User: The target is a HicA family toxin from a type II toxin-antitoxin system of the Terrabacteria group, and the binder is an antibody Fv.

Target: MTRLEKLVELFLRKPSEVSFQDVVKVLEAFGYKERPSKSGHRVFTKMGEYAITVPTVKGRRVKQAYVRKILERLGLEEWYEKQHNP

Starting Fv: VH: EVQLEQSGAELMKPGASVKISCKATGYTFTSAAMEWIKQRPGHSLEWIGEIQPGDGQTYYNEKVKGKVTFTADASSNTAYMQLSSLTSEDSAVYYCARMGKNGAYWGQGTTLTVSS VL: DIELTQSPATLSVTPGDSVSLSCRASQSVLQAFHWYQQKSHESPRLLIKYVVLSLSGIPSRFSGSGSGTDFTLSINSVETEDFGVYFCQQLYGSQATFGGGTKLDIK

Backbone model:
Amino acid sequence: MTRLEKLVELFLRKPSEVSFQDVVKVLEAFGYKERPSKSGHRVFTKMGEYAITVPTVKGRRVKQAYVRKILERLGLEEWYEKQHNP
Amino acid sequence: EVQLEQSGAELMKPGASVKISCKATGYTFTSAAMEWIKQRPGHSLEWIGEIQPGDGQTYYNEKVKGKVTFTADASSNTAYMQLSSLTSEDSAVYYCARMGKNGAYWGQGTTLTVSS
Amino acid sequence: DIELTQSPATLSVTPGDSVSLSCRASQSVLQAFHWYQQKSHESPRLLIKYVVLSLSGIPSRFSGSGSGTDFTLSINSVETEDFGVYFCQQLYGSQATFGGGTKLDIK
């Protein structure tokens, strides 16, 4: 399994929280980039898509609710299944 | 229903400037970037750039820097692309587009012909 | 810029044939990779996003595969409505780019 597949598998297990760096790696792999925000919120954009705001705990952790929103937004459950059952 | 309606065909002389409009309906205009794409006859699609209508942030393809300017008017839900110093190489169909949850939405295209 | 090279440039087939269209990136684009279809005199239509995810309403005969730099669009049993040009797109780089296209023609 690739590193990206391992990260997506971790997200699919629905942990209580994950590191912000792992969220960044997943978002970047799907073409999202962090953009400056006037409010200081962690905001990610991609060409032609609604922005994704990623709330953090102490700037380092991301709670399960937002991990689930990312899973849904990117279709990662179906994406993961298609990696193993084409 | 998301719809992108572009302004009509333009016939222009070299050296002129033109402004192409893209009116958006069926979604919150400021919630998504508007993309601009060029297609010359018989050629592939070329990404020109994007504008984020909420804050006016723009990104341009390096190849068109200085030729193209994007603006947006939230009161009319309309994005604009201005092309300056037109040459025959600017003759193309220009599309506005945005990605949505259930697909990509494209305008119908605006044909620009630059001829002396 | 990340270049996308599509092959073949033209593919002539009979309806019912199965085909594969190739797209190769000059560097890894990870999963930021889409396929579009453009029929004559129409705007492009998004078929597949993130390498493998089909959009709603796209026939099941279309599928995507690949990773990193090598990507494939497969069409099982081509139908007459499938003729047109297919473009790949990457959104990983700082500037989005498209491949040169593969024209799918009737034989």
């Amino acid at each position: 399994m690739t590193r990206l597949e391992k990260l997506v598998e971790l997200f699919l297990r629905k942990p209580s929280e994950v590191s912000f760096q792992d969220v960044v790696k997943v978002l970047e792999a799907f073409g999202y980039k962090e953009r400056p925000s006037k409010s200081g919120h962690r905001v990610f954009t991609k060409m032609g898509e609604y922005a994704i705001t990623v709330p953090t705990v102490k700037g380092r952790r991301v709670k399960q609710a937002y991990v689930r929103k990312i899973l849904e937004r990117l279709g990662l459950e179906e994406w993961y299944e298609k990696q193993h059952n084409p | 229903e998301v719809q992108l309606e572009q302004s009509g065909a333009e016939l222009m002389k070299p050296g002129a400037s033109v402004k192409i409009s893209c009116k958006a309906t069926g979604y919150t205009f400021t919630s998504a970037a508007m993309e601009w794409i060029k297609q010359r006859p018989g050629h592939s699609l070329e990404w020109i750039g994007e504008i984020q209508p909420g804050d006016g942030q723009t990104y341009y393809n390096e190849k068109v820097k200085g030729k193209v300017t994007f603006t947006a008017d939230a009161s009319s839900n309309t994005a604009y692309m201005q092309l300056s110093s037109l040459t025959s190489e600017d003759s193309a169909v220009y599309y506005c587009a945005r990605m949505g949850k259930n697909g990509a939405y494209w305008g119908q295209g605006t044909t620009l012909t630059v001829s002396s | 810029d990340i270049e996308l090279t599509q092959s073949p440039a033209t593919l002539s087939v009979t309806p019912g044939d199965s085909v594969s269209l190739s797209c190769r990136a000059s560097q890894s684009v990870l999963q930021a990779f889409h396929w579009y279809q453009q029929k004559s005199h129409e705007s492009p239509r998004l078929l597949i996003k993130y390498v493998v995810l089909s959009l709603s309403g796209i026939p099941s005969r279309f599928s995507g595969s690949g990773s990193g730099t090598d990507f494939t669009l497969s069409i099982n049993s081509v139908e007459t409505e499938d003729f047109g040009v297919y473009f790949c797109q990457q959104l990983y780089g700082s500037q989005a780019t498209f491949g040169g296209g593969t024209k799918l023609d009737i034989k």

Where does the antibody sit?

Expert: It covers helical target residues, including A29, F30, E78, W79 and K82, along with K33, R35 and the stretch from K46 to Y50. Everything said here about structure and binding is computed, not measured. HC and LC mark the antibody's heavy and light chains, and numbering is sequential along each chain.

User: What does LC L91D do?

Expert: This CDR-L3 leucine rests against target M47. With aspartate, predicted affinity increases, and the variant becomes the template, the design that further mutations build on. LC D91 forms a salt bridge with target K46. That charge pair probably outweighs the loss of some HC contacts with target G48 and Y50.

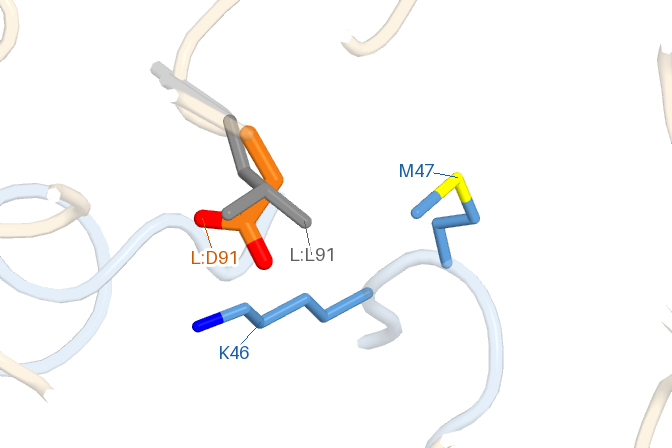
LC L91D beside target K46 and M47, with the old side chain gray, the new one orange and target residues blue. Dashes in these pictures mark polar contacts in a single prediction; the text follows the consensus of the predictions, so the two can differ.

User: How about LC A32T?

Expert: The alanine, in CDR-L1, only grazes target A29, F30 and G31. Predicted affinity decreases sharply, so alanine stays. Threonine hydrogen-bonds to the backbone of target A29 and G31, but LC Y50 loses its packing with target L74, as does LC D91 with target K46. The branched side chain may wedge its neighbours away from the surface.

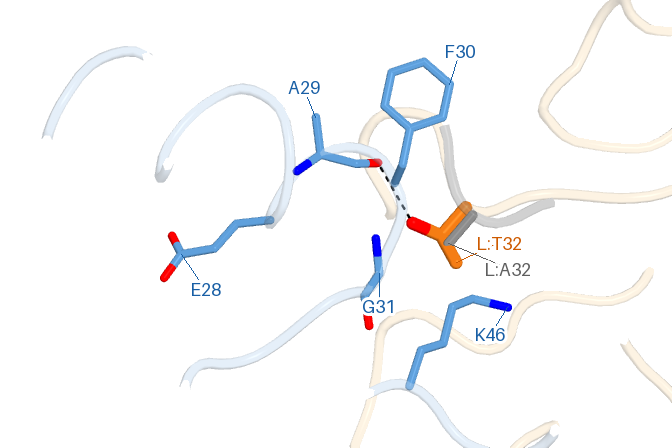
LC A32T with target A29, F30 and G31.

User: And LC D91A?

Expert: The aspartate lies against target K46 and pairs with its charge. Alanine decreases predicted affinity and is not kept. It merely brushes target G31, and although LC Q31 gains packing with target A29, losing the salt bridge with no polar contact in its place is the likely cost.

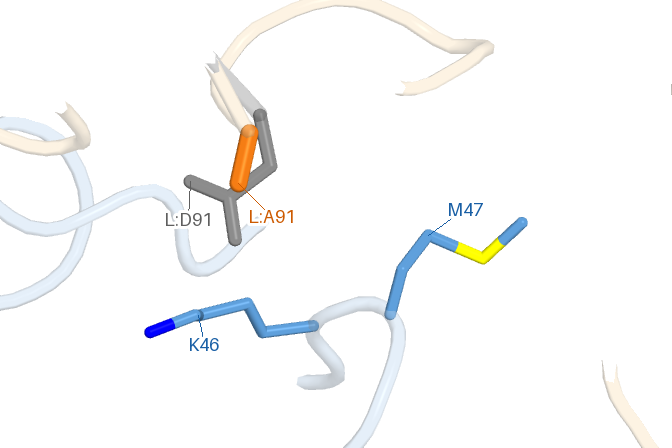
LC D91A with target K46 and M47.

User: What happens with LC Q31A?

Expert: This CDR-L1 glutamine touches target L4, F30 and W79, hydrogen-bonds to that tryptophan, and shares a backbone hydrogen bond with target A29. Predicted affinity increases, and the mutation joins LC L91D in the template. Alanine keeps the backbone bond and still meets both aromatic rings. Meanwhile LC A32 gains a backbone bond with target A29 and packing with target F30, and the LC Y50 backbone bonds to target W79. A smaller residue seems to let the loops settle closer.

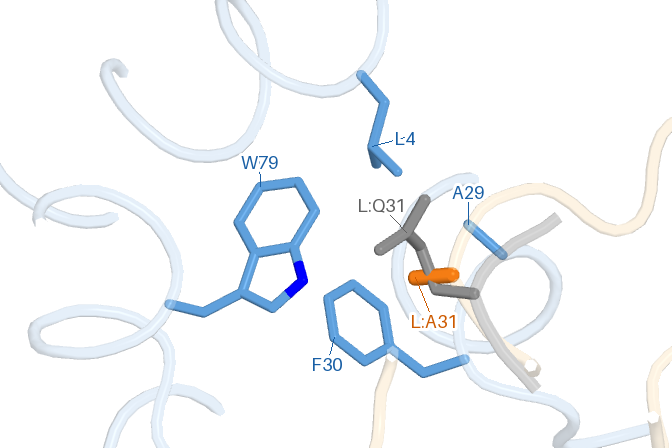
LC Q31A among target L4, A29, F30 and W79.

User: What about LC A31L?

Expert: The alanine sits against target F30 and W79, its backbone bonded to target A29. Leucine brings a large decrease in predicted affinity, leaving the template as it is. It reaches target L4, as glutamine does, but LC A32 comes off target F30 and LC Y50 loses its bond to target W79. Both longer side chains appear to prevent close seating.

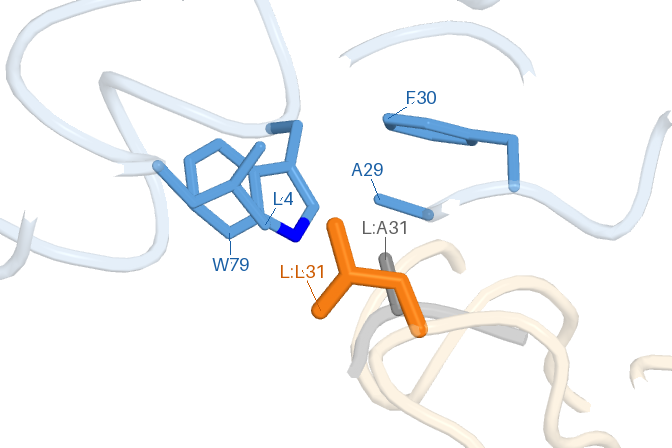
LC A31L among target L4, A29, F30 and W79.

User: How does LC Y92D fare?

Expert: The CDR-L3 tyrosine leans on target E28, while its backbone hydrogen-bonds to target K33. Predicted affinity decreases greatly, and tyrosine is retained. Aspartate preserves the backbone bond but gives up the packing, and a contact gained between HC Y59 and target R35 does not compensate. A negative charge near target E28 may also be repelled.

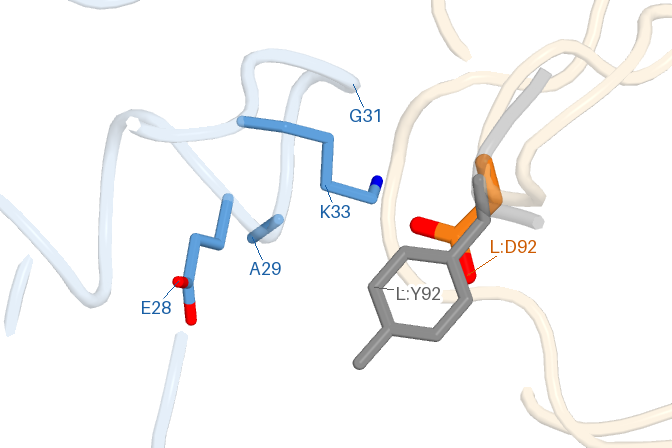
LC Y92D with target E28, A29, G31 and K33.

User: What does LC D91G give?

Expert: In this template the aspartate's contact is its salt bridge with target K46. Predicted affinity is about the same with glycine, so the template keeps aspartate. The glycine backbone hydrogen-bonds to target K33, and HC Y59 gains a hydrogen bond to target R35. These may offset the missing salt bridge, which would explain the difference from alanine, though that variant comes from an earlier template.

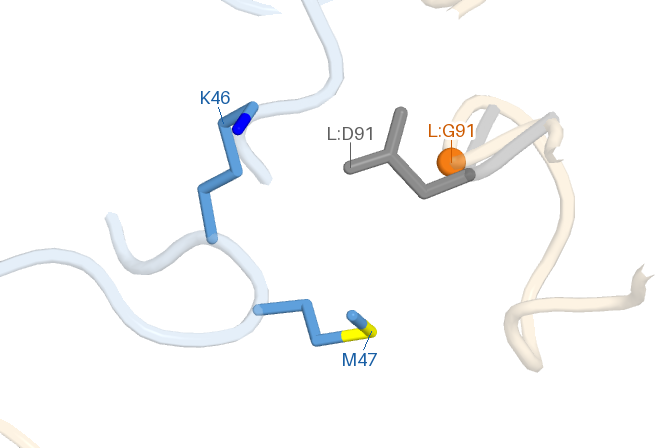
LC D91G with target K46 and M47.

User: And LC L53F?

Expert: This CDR-L2 leucine nestles against target G75, E78 and W79. Predicted affinity decreases steeply, so leucine remains. Phenylalanine touches target G75 and E78 but loses the tryptophan, suggesting that a rigid, flat ring fits this spot less well.

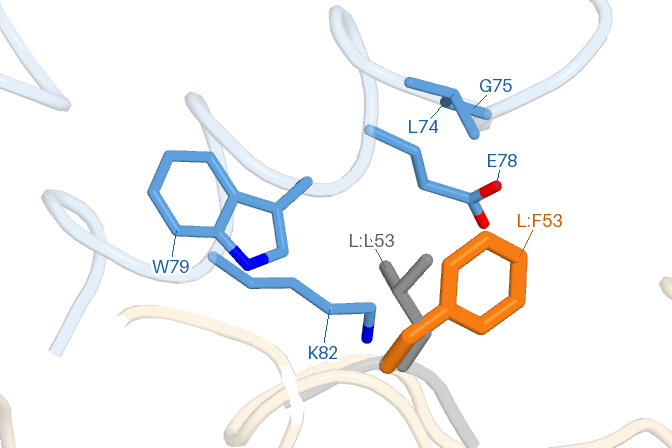
LC L53F with target G75, E78 and W79.

User: What comes of LC Y50W?

Expert: The tyrosine, also in CDR-L2, contacts target F30 and K46, with a hydrogen bond from its backbone to target W79. Tryptophan increases predicted affinity, making the template LC Q31A/Y50W/L91D. It keeps those contacts, extends to target E49 and L74, and hydrogen-bonds to the backbone of target F30. The indole probably helps by covering more surface while offering a well-placed NH donor. Elsewhere, HC A32, HC Y59 and LC Y92 gain packing with target Y50, R35 and A29, respectively.

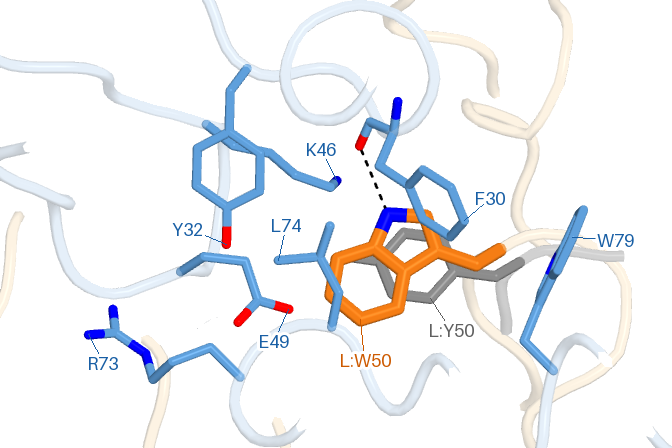
LC Y50W among target F30, K46, E49, L74 and W79.

User: How about LC L53I?

Expert: Leucine still meets target G75, E78 and W79. Its isomer leaves predicted affinity essentially unchanged and is not adopted. Isoleucine loses target G75 but holds the other two, so an aliphatic side chain that reaches the tryptophan may be enough.

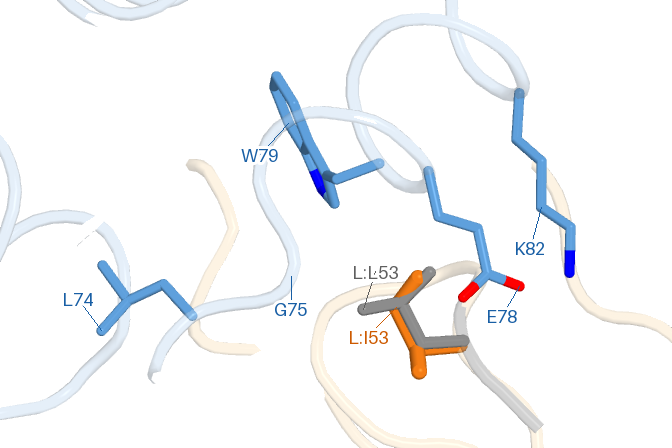
LC L53I with target G75, E78 and W79.

User: What does LC L53F do on the current template?

Expert: It replaces the same leucine against target G75, E78 and W79, now with LC W50 nearby. Predicted affinity decreases, and leucine stays. Only the contact with target E78 survives. On both templates phenylalanine loses target W79, which supports the idea that this contact matters.

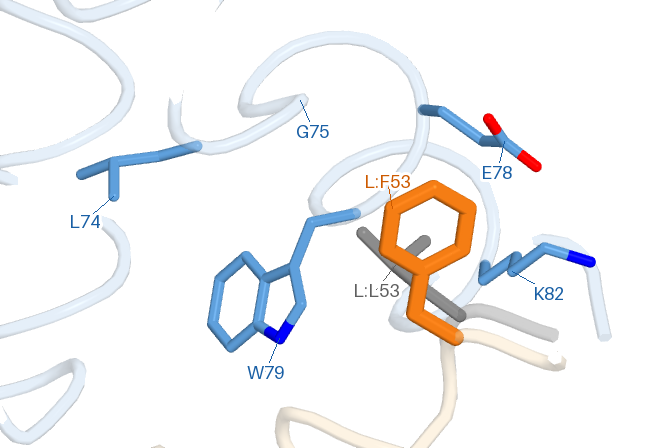
LC L53F beside target L74, G75, E78, W79 and K82.

User: And HC S31D?

Expert: This CDR-H1 serine lies against target Y50. Predicted affinity holds steady, and the template is unchanged. Aspartate touches the same ring without finding a charged partner, so it apparently adds little.

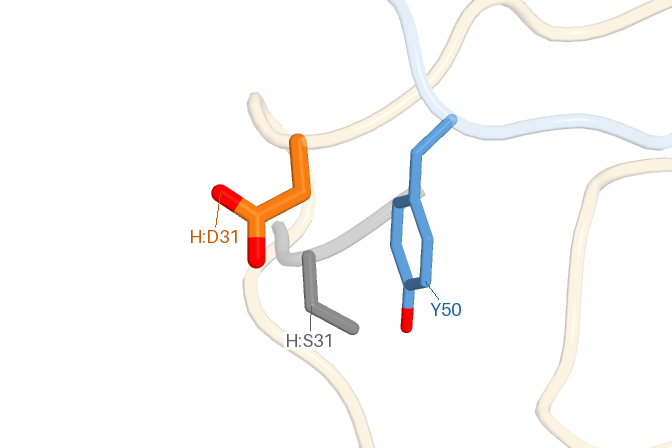
HC S31D with target Y50.

User: What about LC S94D?

Expert: The serine, in CDR-L3, makes only glancing contact with target K33. There is no real change in predicted affinity, and serine is kept. Aspartate likewise just skims the lysine and forms no salt bridge. Opposite charges presumably need a suitable geometry to help.

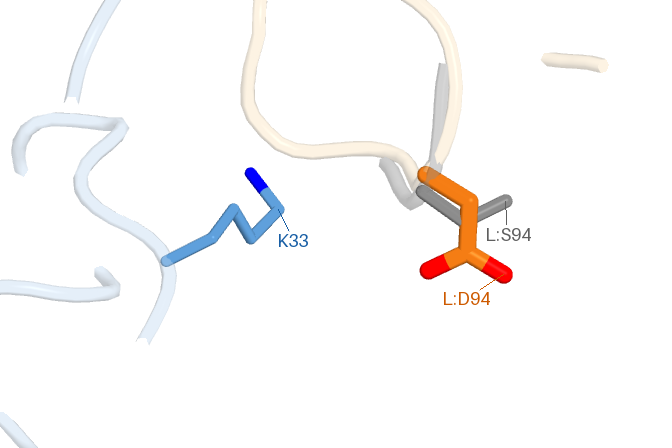
LC S94D with target K33.

User: What happens with LC V52D?

Expert: This CDR-L2 valine presses against target W79 and K82. Predicted affinity decreases severely, so valine stays. The variant has no reliably predicted binding pose, leaving its contacts unknown. A plausible cause is the cost of stripping water from a carboxylate beside the tryptophan, even with a lysine nearby.

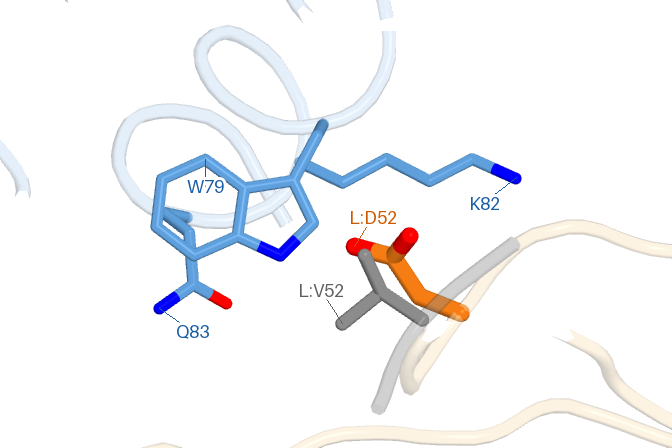
LC V52D laid onto the template's pose, with target W79, K82 and Q83.

User: How does HC Y59L do?

Expert: The CDR-H2 tyrosine rests on target R35. With leucine, predicted affinity stays level, and the mutation is not carried forward. Leucine has no consistent contact with the target, which suggests that packing on this arginine contributes little.

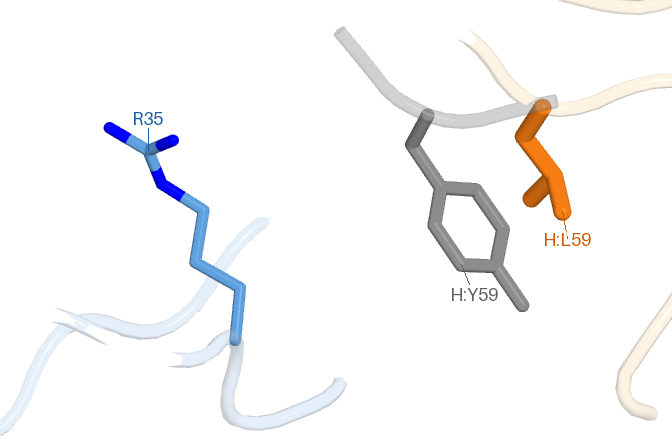
HC Y59L with target R35.

User: And HC Y59W?

Expert: This replaces the same tyrosine on target R35. Predicted affinity is again about the same, and tyrosine remains. Tryptophan does keep the contact, but since neither removing nor enlarging the ring matters much, the position looks tolerant.

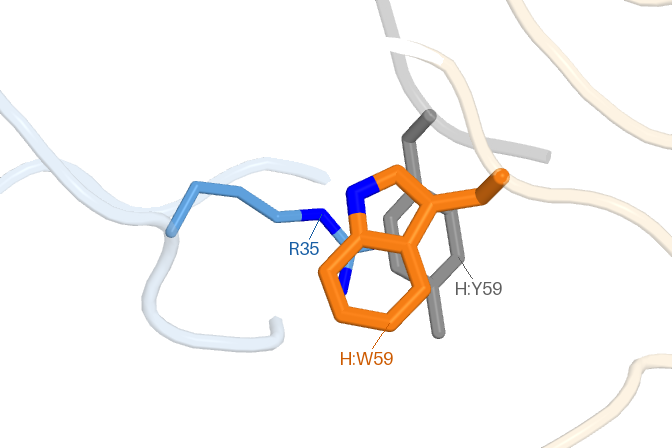
HC Y59W with target R35.

User: Which design is best overall?

Expert: It is LC Q31A/Y50W/L91D with the HC unchanged. Its predicted affinity is far above that of the starting design, and its interface is modelled with confidence.

Final Fv: VH: EVQLEQSGAELMKPGASVKISCKATGYTFTSAAMEWIKQRPGHSLEWIGEIQPGDGQTYYNEKVKGKVTFTADASSNTAYMQLSSLTSEDSAVYYCARMGKNGAYWGQGTTLTVSS VL: DIELTQSPATLSVTPGDSVSLSCRASQSVLAAFHWYQQKSHESPRLLIKWVVLSLSGIPSRFSGSGSGTDFTLSINSVETEDFGVYFCQQDYGSQATFGGGTKLDIK

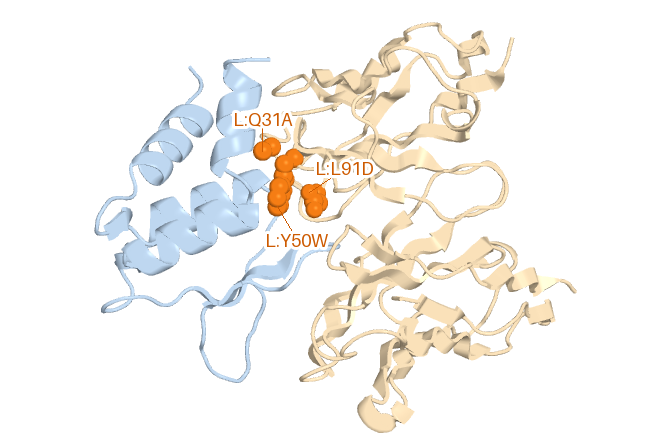
The whole final complex, with the target pale blue, the binder pale orange and the side chains that differ from the start as orange spheres.

User: What does this target want from a binder?

Expert: The predictions favor a close LC fit around target F30 and W79. That means small residues at LC 31 and 32, whose backbones bond to target A29, tryptophan at LC 50, valine at LC 52, and leucine or isoleucine at LC 53.

They also favor tyrosine at LC 92, against target E28 and A29, and aspartate at LC 91 facing target K46, although glycine does about as well there. In the final model, LC H34 also bonds to target K46, LC K49 pairs with target E49, and the CDR-L3 backbone holds target K33. HC E35, W47 and M99 cover target M47 to E49, though no variant tests them. HC 31, HC 59 and LC 94 tolerate the mutations tried.

The predictions argue against larger side chains at LC 31 or 32, phenylalanine at LC 53, leucine or alanine at LC 91, and aspartate in place of the packing residues at LC 52 or 92.